Scientist: The target is a DUF192 domain-containing protein from Candidatus Komeilibacteria: MLLLAVLVTACRQAPATITSVTVGLQTVRVTEARTLEEQAKGLAGVSELSWNQGMIFPFPDKSKRTFWMKGMKIPIDIIWIADDTVVGIERSAKVPSELVPDIALPRYTSPEPVNYVLEVRAGFADQFGILIGDAVSVR

The starting design is a 66-residue minibinder: QFLKNSTLKDDIQWLIELLIYLYKAIQKAKENGESIYGEKIKIIIEAIIEQIIETKEKIKKALEKQ

Where do they meet?

Colleague: The binder's opening strand pairs with the target's backbone along Lys64 to Trp68, while two binder helices cover the target's Leu99 to Arg107 stretch. All structures and effects here are computed, not measured. Each design mutates the template, the best binder so far.

Scientist: What is your best estimate for Asn5 to Gln: stronger, weaker or unchanged binding?

Colleague: Weaker, by this estimate. This strand residue trades a hydrogen bond to target Arg65 for packing against Ser63. The longer side chain probably misplaces its amide.

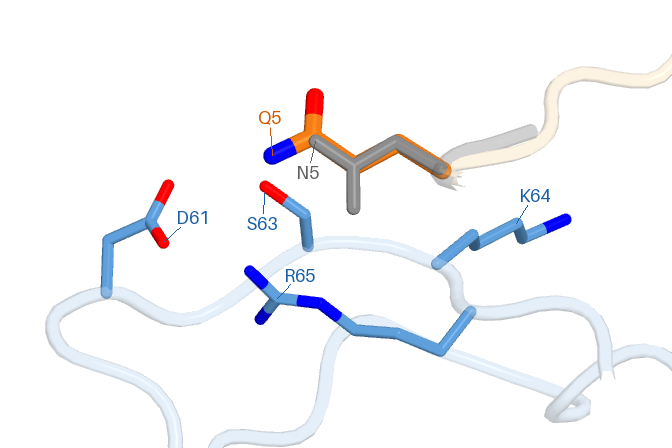
Asn5 to Gln near target Ser63 and Arg65, with the old side chain gray, the new orange and the target blue. In every panel, a dashed line is a polar contact in that particular model; the text follows the consensus of the predictions, so the two can differ.

Scientist: What consequence does Leu3 to Asp have?

Colleague: Predicted binding becomes far weaker, with no reliable pose. Leu3 pairs backbones with target Thr66 and packs against Thr66, Trp68 and Arg107. A short, charged group probably cannot cover that surface.

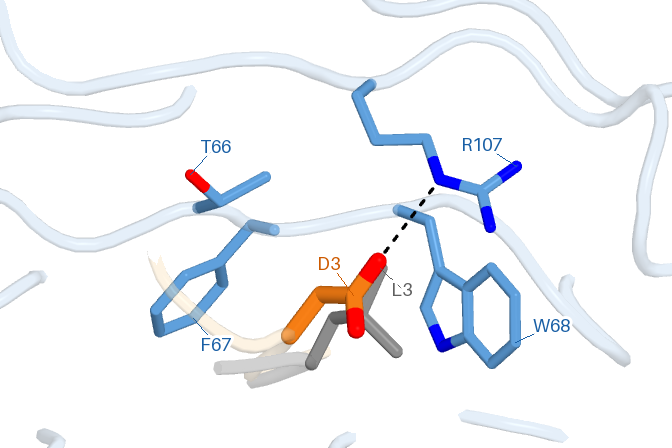
Leu3 to Asp beside target Thr66, Trp68 and Arg107.

Scientist: Can the Trp14 to Tyr variant out-bind the template?

Colleague: Yes, it is predicted to, and becomes the template. On the first helix, tyrosine keeps tryptophan's hydrogen bond to target Ile103's backbone and its packing on Ile103 and Arg107. It adds a hydrogen bond to Arg107, plausibly because its hydroxyl can both donate and accept. The second helix gains contacts, while the strand loses some.

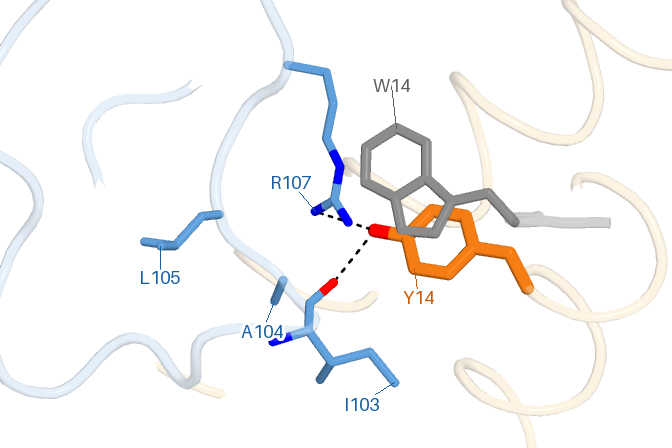
Trp14 to Tyr beside target Ile103 and Arg107.

Scientist: What is the net effect of Lys40 to Leu?

Colleague: A net loss in predicted binding. This second-helix residue moves from target Leu99 to Pro101, and binder Ile44, Ala47 and Gln51 lose contacts, suggesting that the helix settles less favorably.

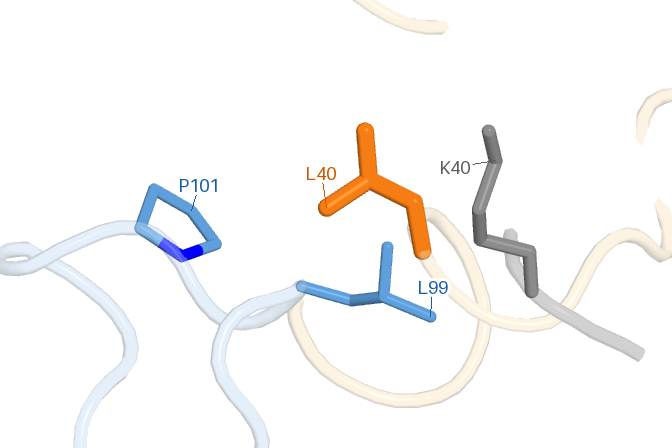
Lys40 to Leu near target Leu99 and Pro101, with the old binder overlaid on the new pose.

Scientist: Predict which way Leu18 to Trp shifts affinity.

Colleague: Downward; it likely drops sharply, and the binder's placement becomes uncertain. Leu18, on the first helix, rests against target Ile103, where an indole may be too bulky.

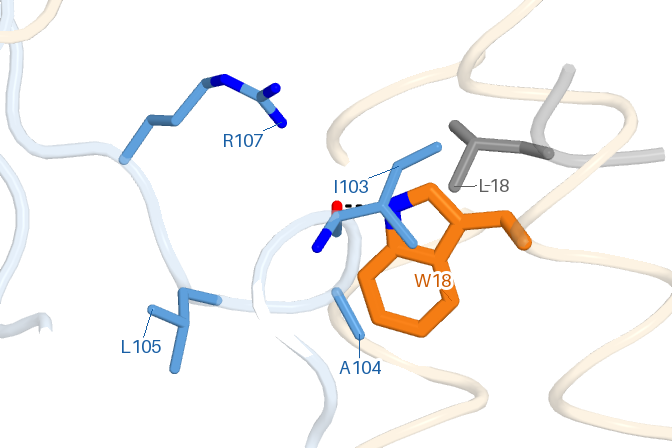
Leu18 to Trp beside target Ile103 and Ala104.

Scientist: What is your estimate for Leu3 to Ile, Asn5 to Ile, Glu17 to Ile and Leu18 to Lys together?

Colleague: Much weaker binding, by this estimate, without a dependable pose. Isoleucine cannot make Asn5's side-chain hydrogen bonds, now to target Ser63 and Lys64, and lysine brings charge toward hydrophobic Ile103. No mutation can be singled out.

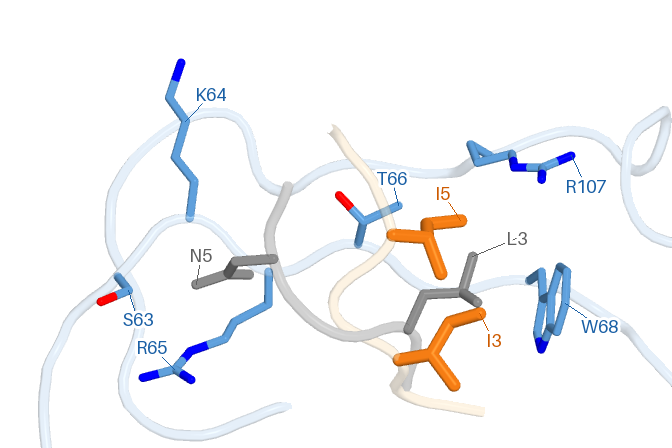
Leu3 to Ile and Asn5 to Ile near target Ser63, Lys64 and Trp68.

Scientist: What follows from Gln1 to Asp, Phe2 to Tyr, Tyr14 to Asp and Ile48 to Val?

Colleague: Modelled binding becomes far weaker, and no convincing complex emerges. In the template, Gln1 hydrogen-bonds to the backbone of target Ala40, Lys41 and Lys70, and Phe2 nestles among Leu36, Phe59 and Phe67. Shortening the former, adding a hydroxyl to the latter or losing Tyr14's ring could each hurt.

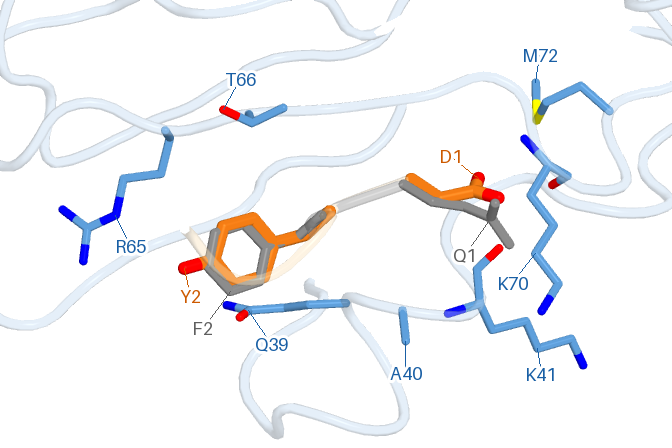
Gln1 to Asp and Phe2 to Tyr near target Gln39, Ala40 and Lys70.

Scientist: Can Phe2 to His, Leu3 to Thr, Tyr21 to Ile and Gln51 to Phe beat the template?

Colleague: No, the prediction falls far short, with the pose unresolved. Two hydrophobic strand residues turn polar, and the ring lying against target Pro101 and Ile103 disappears, so several causes are plausible.

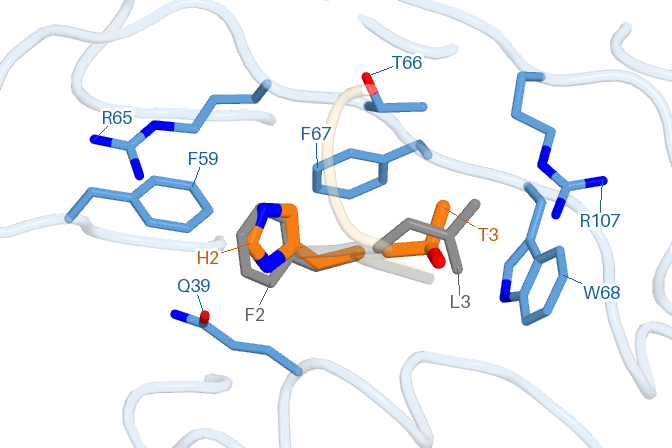
Phe2 to His and Leu3 to Thr near target Phe59, Phe67 and Trp68.

Scientist: What is the net effect of Lys4 to Ile, Tyr14 to Trp, Glu17 to Asp and Ala47 to Ile?

Colleague: A large predicted loss. Trp14 lacks tyrosine's hydrogen bond to target Arg107 and its packing on Ile103. Yet Ile4 gains contact with target Thr66 and Ile47 with Ala104, so the contacts don't fully explain the drop.

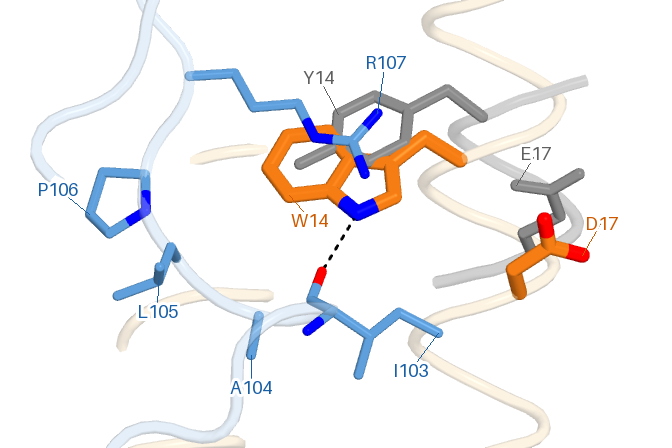
Tyr14 to Trp and Glu17 to Asp near target Ile103 and Arg107, with the old binder overlaid on the new pose.

Scientist: Which way does Glu39 to Lys shift affinity?

Colleague: Upward; affinity likely rises, and this becomes the template. Neither side chain holds a steady target contact from this second-helix position. Binder Lys4, Asn5 and Ser6 gain hydrogen bonds to target Thr66, Arg65 and Lys64 respectively, so the benefit seems indirect.

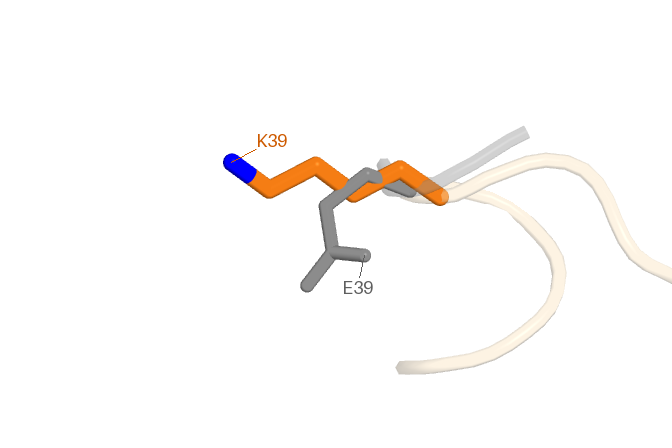
Glu39 to Lys, with no target residue near enough to draw.

Scientist: How do you estimate Phe2 to Leu, Glu17 to Pro, Leu18 to Val and Gln51 to Ser affect binding?

Colleague: They weaken it greatly, by this estimate, leaving no trustworthy pose. Smaller side chains may leave gaps at target Phe59, Ile103 and Leu105, and proline could disrupt the first helix.

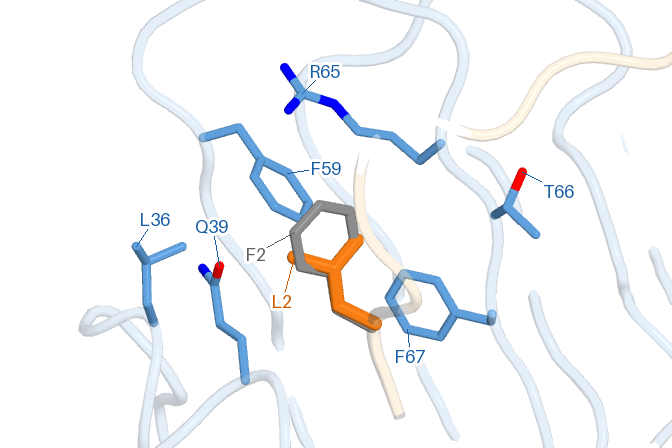
Phe2 to Leu among target Leu36, Phe59 and Phe67.

Scientist: What consequence do Leu3 to Phe, Tyr14 to Met, Leu18 to Asp and Tyr21 to Trp have?

Colleague: Expected binding becomes much weaker, and the docking is uncertain. Three residues packing on target Ile103 change at once, one becoming charged, while the strand must accommodate another ring beside target Trp68.

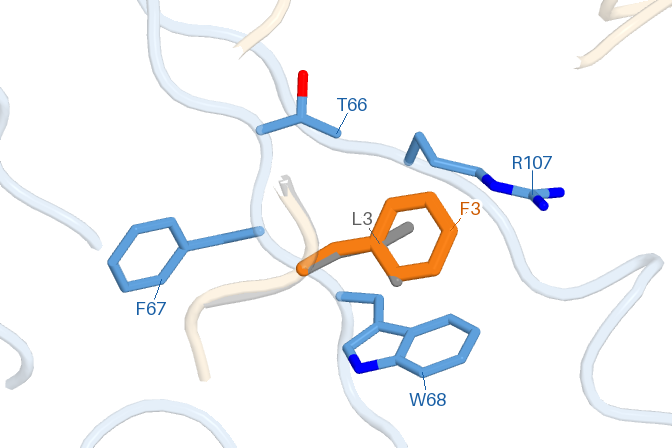
Leu3 to Phe beside target Thr66, Trp68 and Arg107.

Scientist: Can a design with Leu3 to Tyr, Ser6 to Asp, Tyr14 to Ser and Glu17 to Phe out-bind the template?

Colleague: No, it is predicted to fall far short, finding no clear placement. Ser14 is probably too small to span target Ile103 and Arg107, though changes against Trp68 and Lys64 may also contribute.

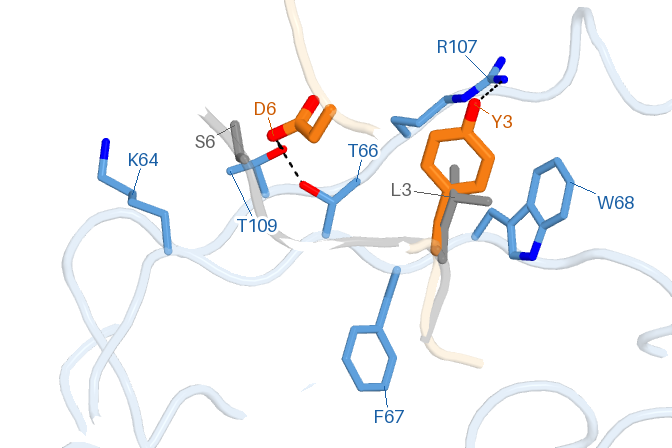
Leu3 to Tyr and Ser6 to Asp near target Lys64, Thr66 and Trp68.

Scientist: What is the net effect of Phe2 to Glu, Leu3 to Glu, Lys40 to Ala and Ala47 to Leu?

Colleague: A large computed loss, with no credible pose. The glutamates replace hydrophobic packing on target Phe67 and Trp68, which nearby arginines apparently cannot offset. The helix mutations, facing target Leu99 and Val100, may matter too.

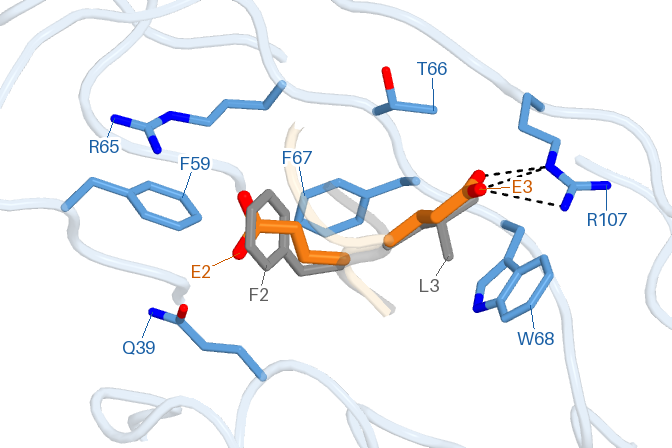
Phe2 to Glu and Leu3 to Glu near target Arg65, Phe67 and Trp68.

Scientist: Predict the direction for Gln27 to Lys, Ile43 to Thr, Ile48 to Thr and Ala62 to Glu.

Colleague: Upward; affinity likely rises, and all four enter the template. Glu62, late in the second helix, forms a new salt bridge with target Lys64. Thr43 still packs on target Leu99, Thr48 still only grazes Ala104, and Lys27 makes no steady contact. The salt bridge is a plausible cause, but is not isolated.

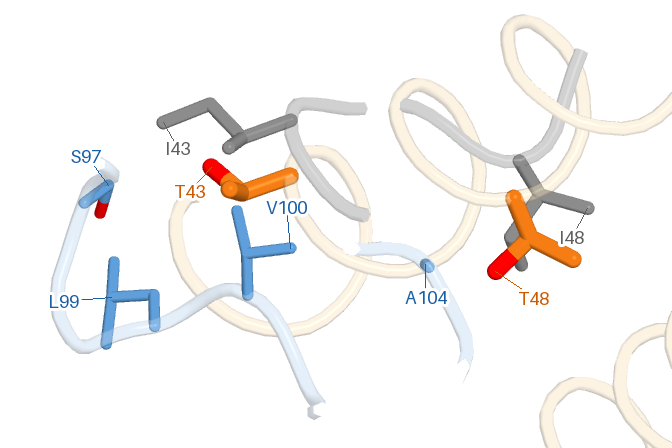
Ile43 to Thr and Ile48 to Thr near target Leu99 and Ala104.

Scientist: Your best estimate for Gln1 to Ile, Ser6 to Glu, Tyr14 to Glu and Ala47 to Tyr?

Colleague: Far weaker predicted binding, with the pose in doubt. Ile1 has no amide to offer the target's backbone, Glu14 lacks the ring, and Tyr47 may crowd target Val100.

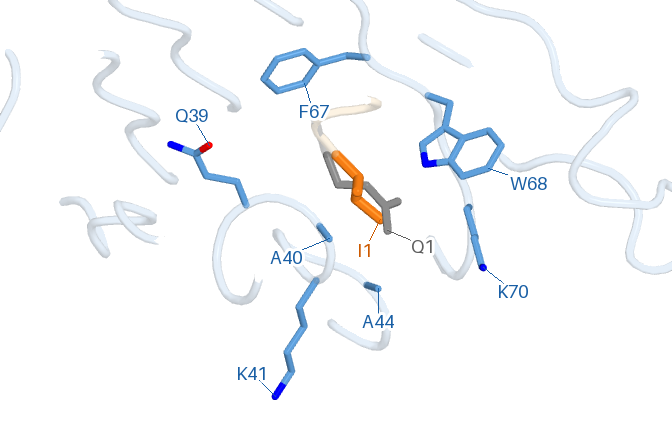
Gln1 to Ile near target Ala40, Trp68 and Lys70.

Scientist: What comes of Phe2 to Tyr, Glu17 to Pro, Thr43 to Leu and Gln51 to Phe?

Colleague: Modelled binding becomes far weaker, with no settled arrangement. A hydroxyl near target Phe59 and Phe67 and a proline within a helix are both suspects, neither tested alone.

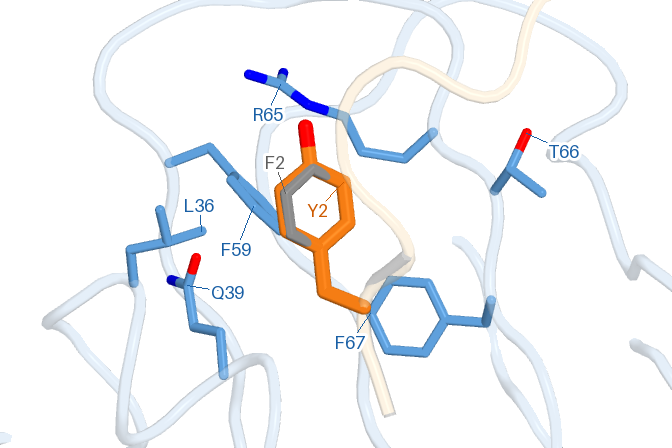
Phe2 to Tyr among target Leu36, Phe59 and Phe67.

Scientist: Can Tyr14 to Trp, Thr48 to Ile, Lys58 to Ile and Glu62 to Ala outdo the template?

Colleague: No, they fall far short in the prediction, which cannot place the binder reliably. They remove the groups bonding to target Arg107, Thr109 (from Lys58) and Lys64, suggesting these polar links matter collectively.

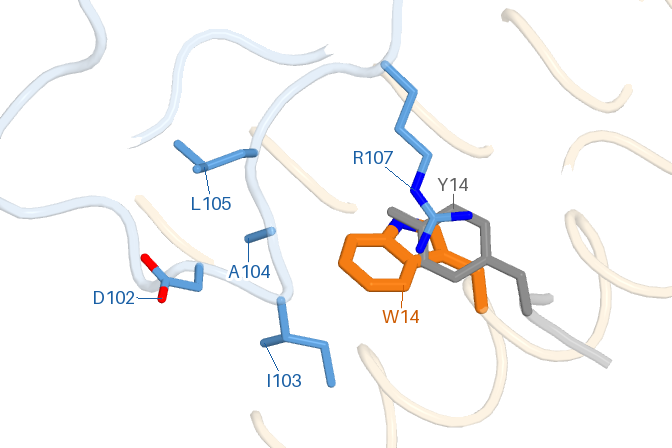
Tyr14 to Trp beside target Ile103 and Arg107.

Scientist: What is the net effect of Tyr14 to Leu?

Colleague: A net loss in predicted binding. Leucine still packs on target Arg107, but loses the hydrogen bonds and the contact with Ile103. Hydrophobic bulk alone seems insufficient here.

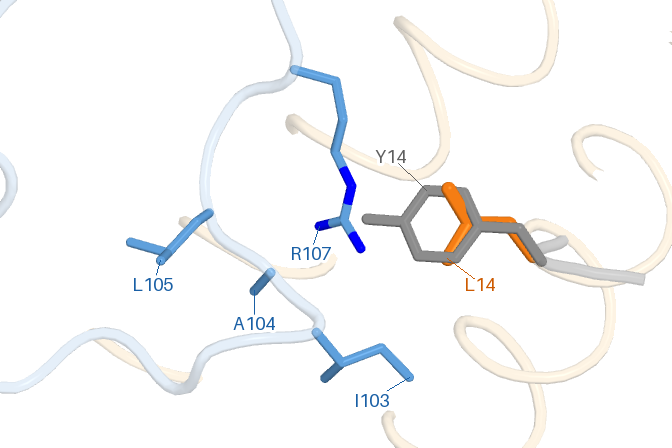
Tyr14 to Leu beside target Ile103 and Arg107.

Scientist: Which design is best overall?

Colleague: The one carrying Trp14 to Tyr, Gln27 to Lys, Glu39 to Lys, Ile43 to Thr, Ile48 to Thr and Ala62 to Glu. It is predicted to bind far better than the start, with a confidently modelled interface: QFLKNSTLKDDIQYLIELLIYLYKAIKKAKENGESIYGKKIKTIIEATIEQIIETKEKIKKELEKQ

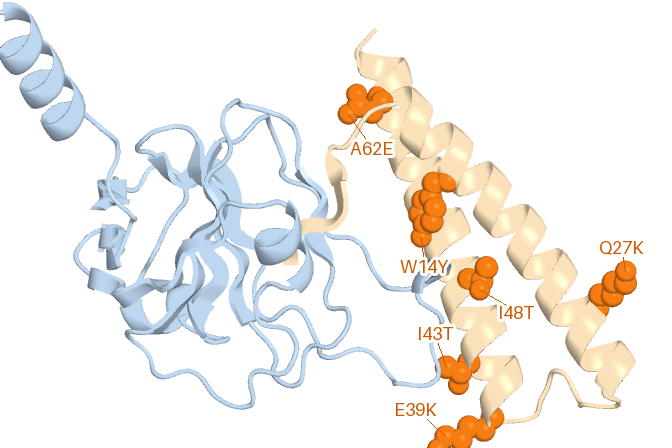
The final complex, with the target pale blue, the binder pale orange and the changed side chains as orange spheres.

Scientist: So what does this target want?

Colleague: The predictions favor a strand paired along target Lys64 to Trp68, with leucine at binder position 3 against Trp68 and asparagine at 5 for hydrogen bonding. Gln1 and Phe2 make extensive polar and hydrophobic contacts respectively, though neither was mutated alone.

On the first helix, they favor tyrosine at 14, bonding to target Ile103 and Arg107, with Leu18 and Tyr21 covering Ile103. On the second, they favor lysine at 39 and 40 and, less certainly, Lys58 and Glu62 facing target Thr109 and Lys64.

They disfavor aspartate at binder position 3, glutamine at 5, tryptophan at 18, leucine at 14 or 40, and changing several interface anchors at once.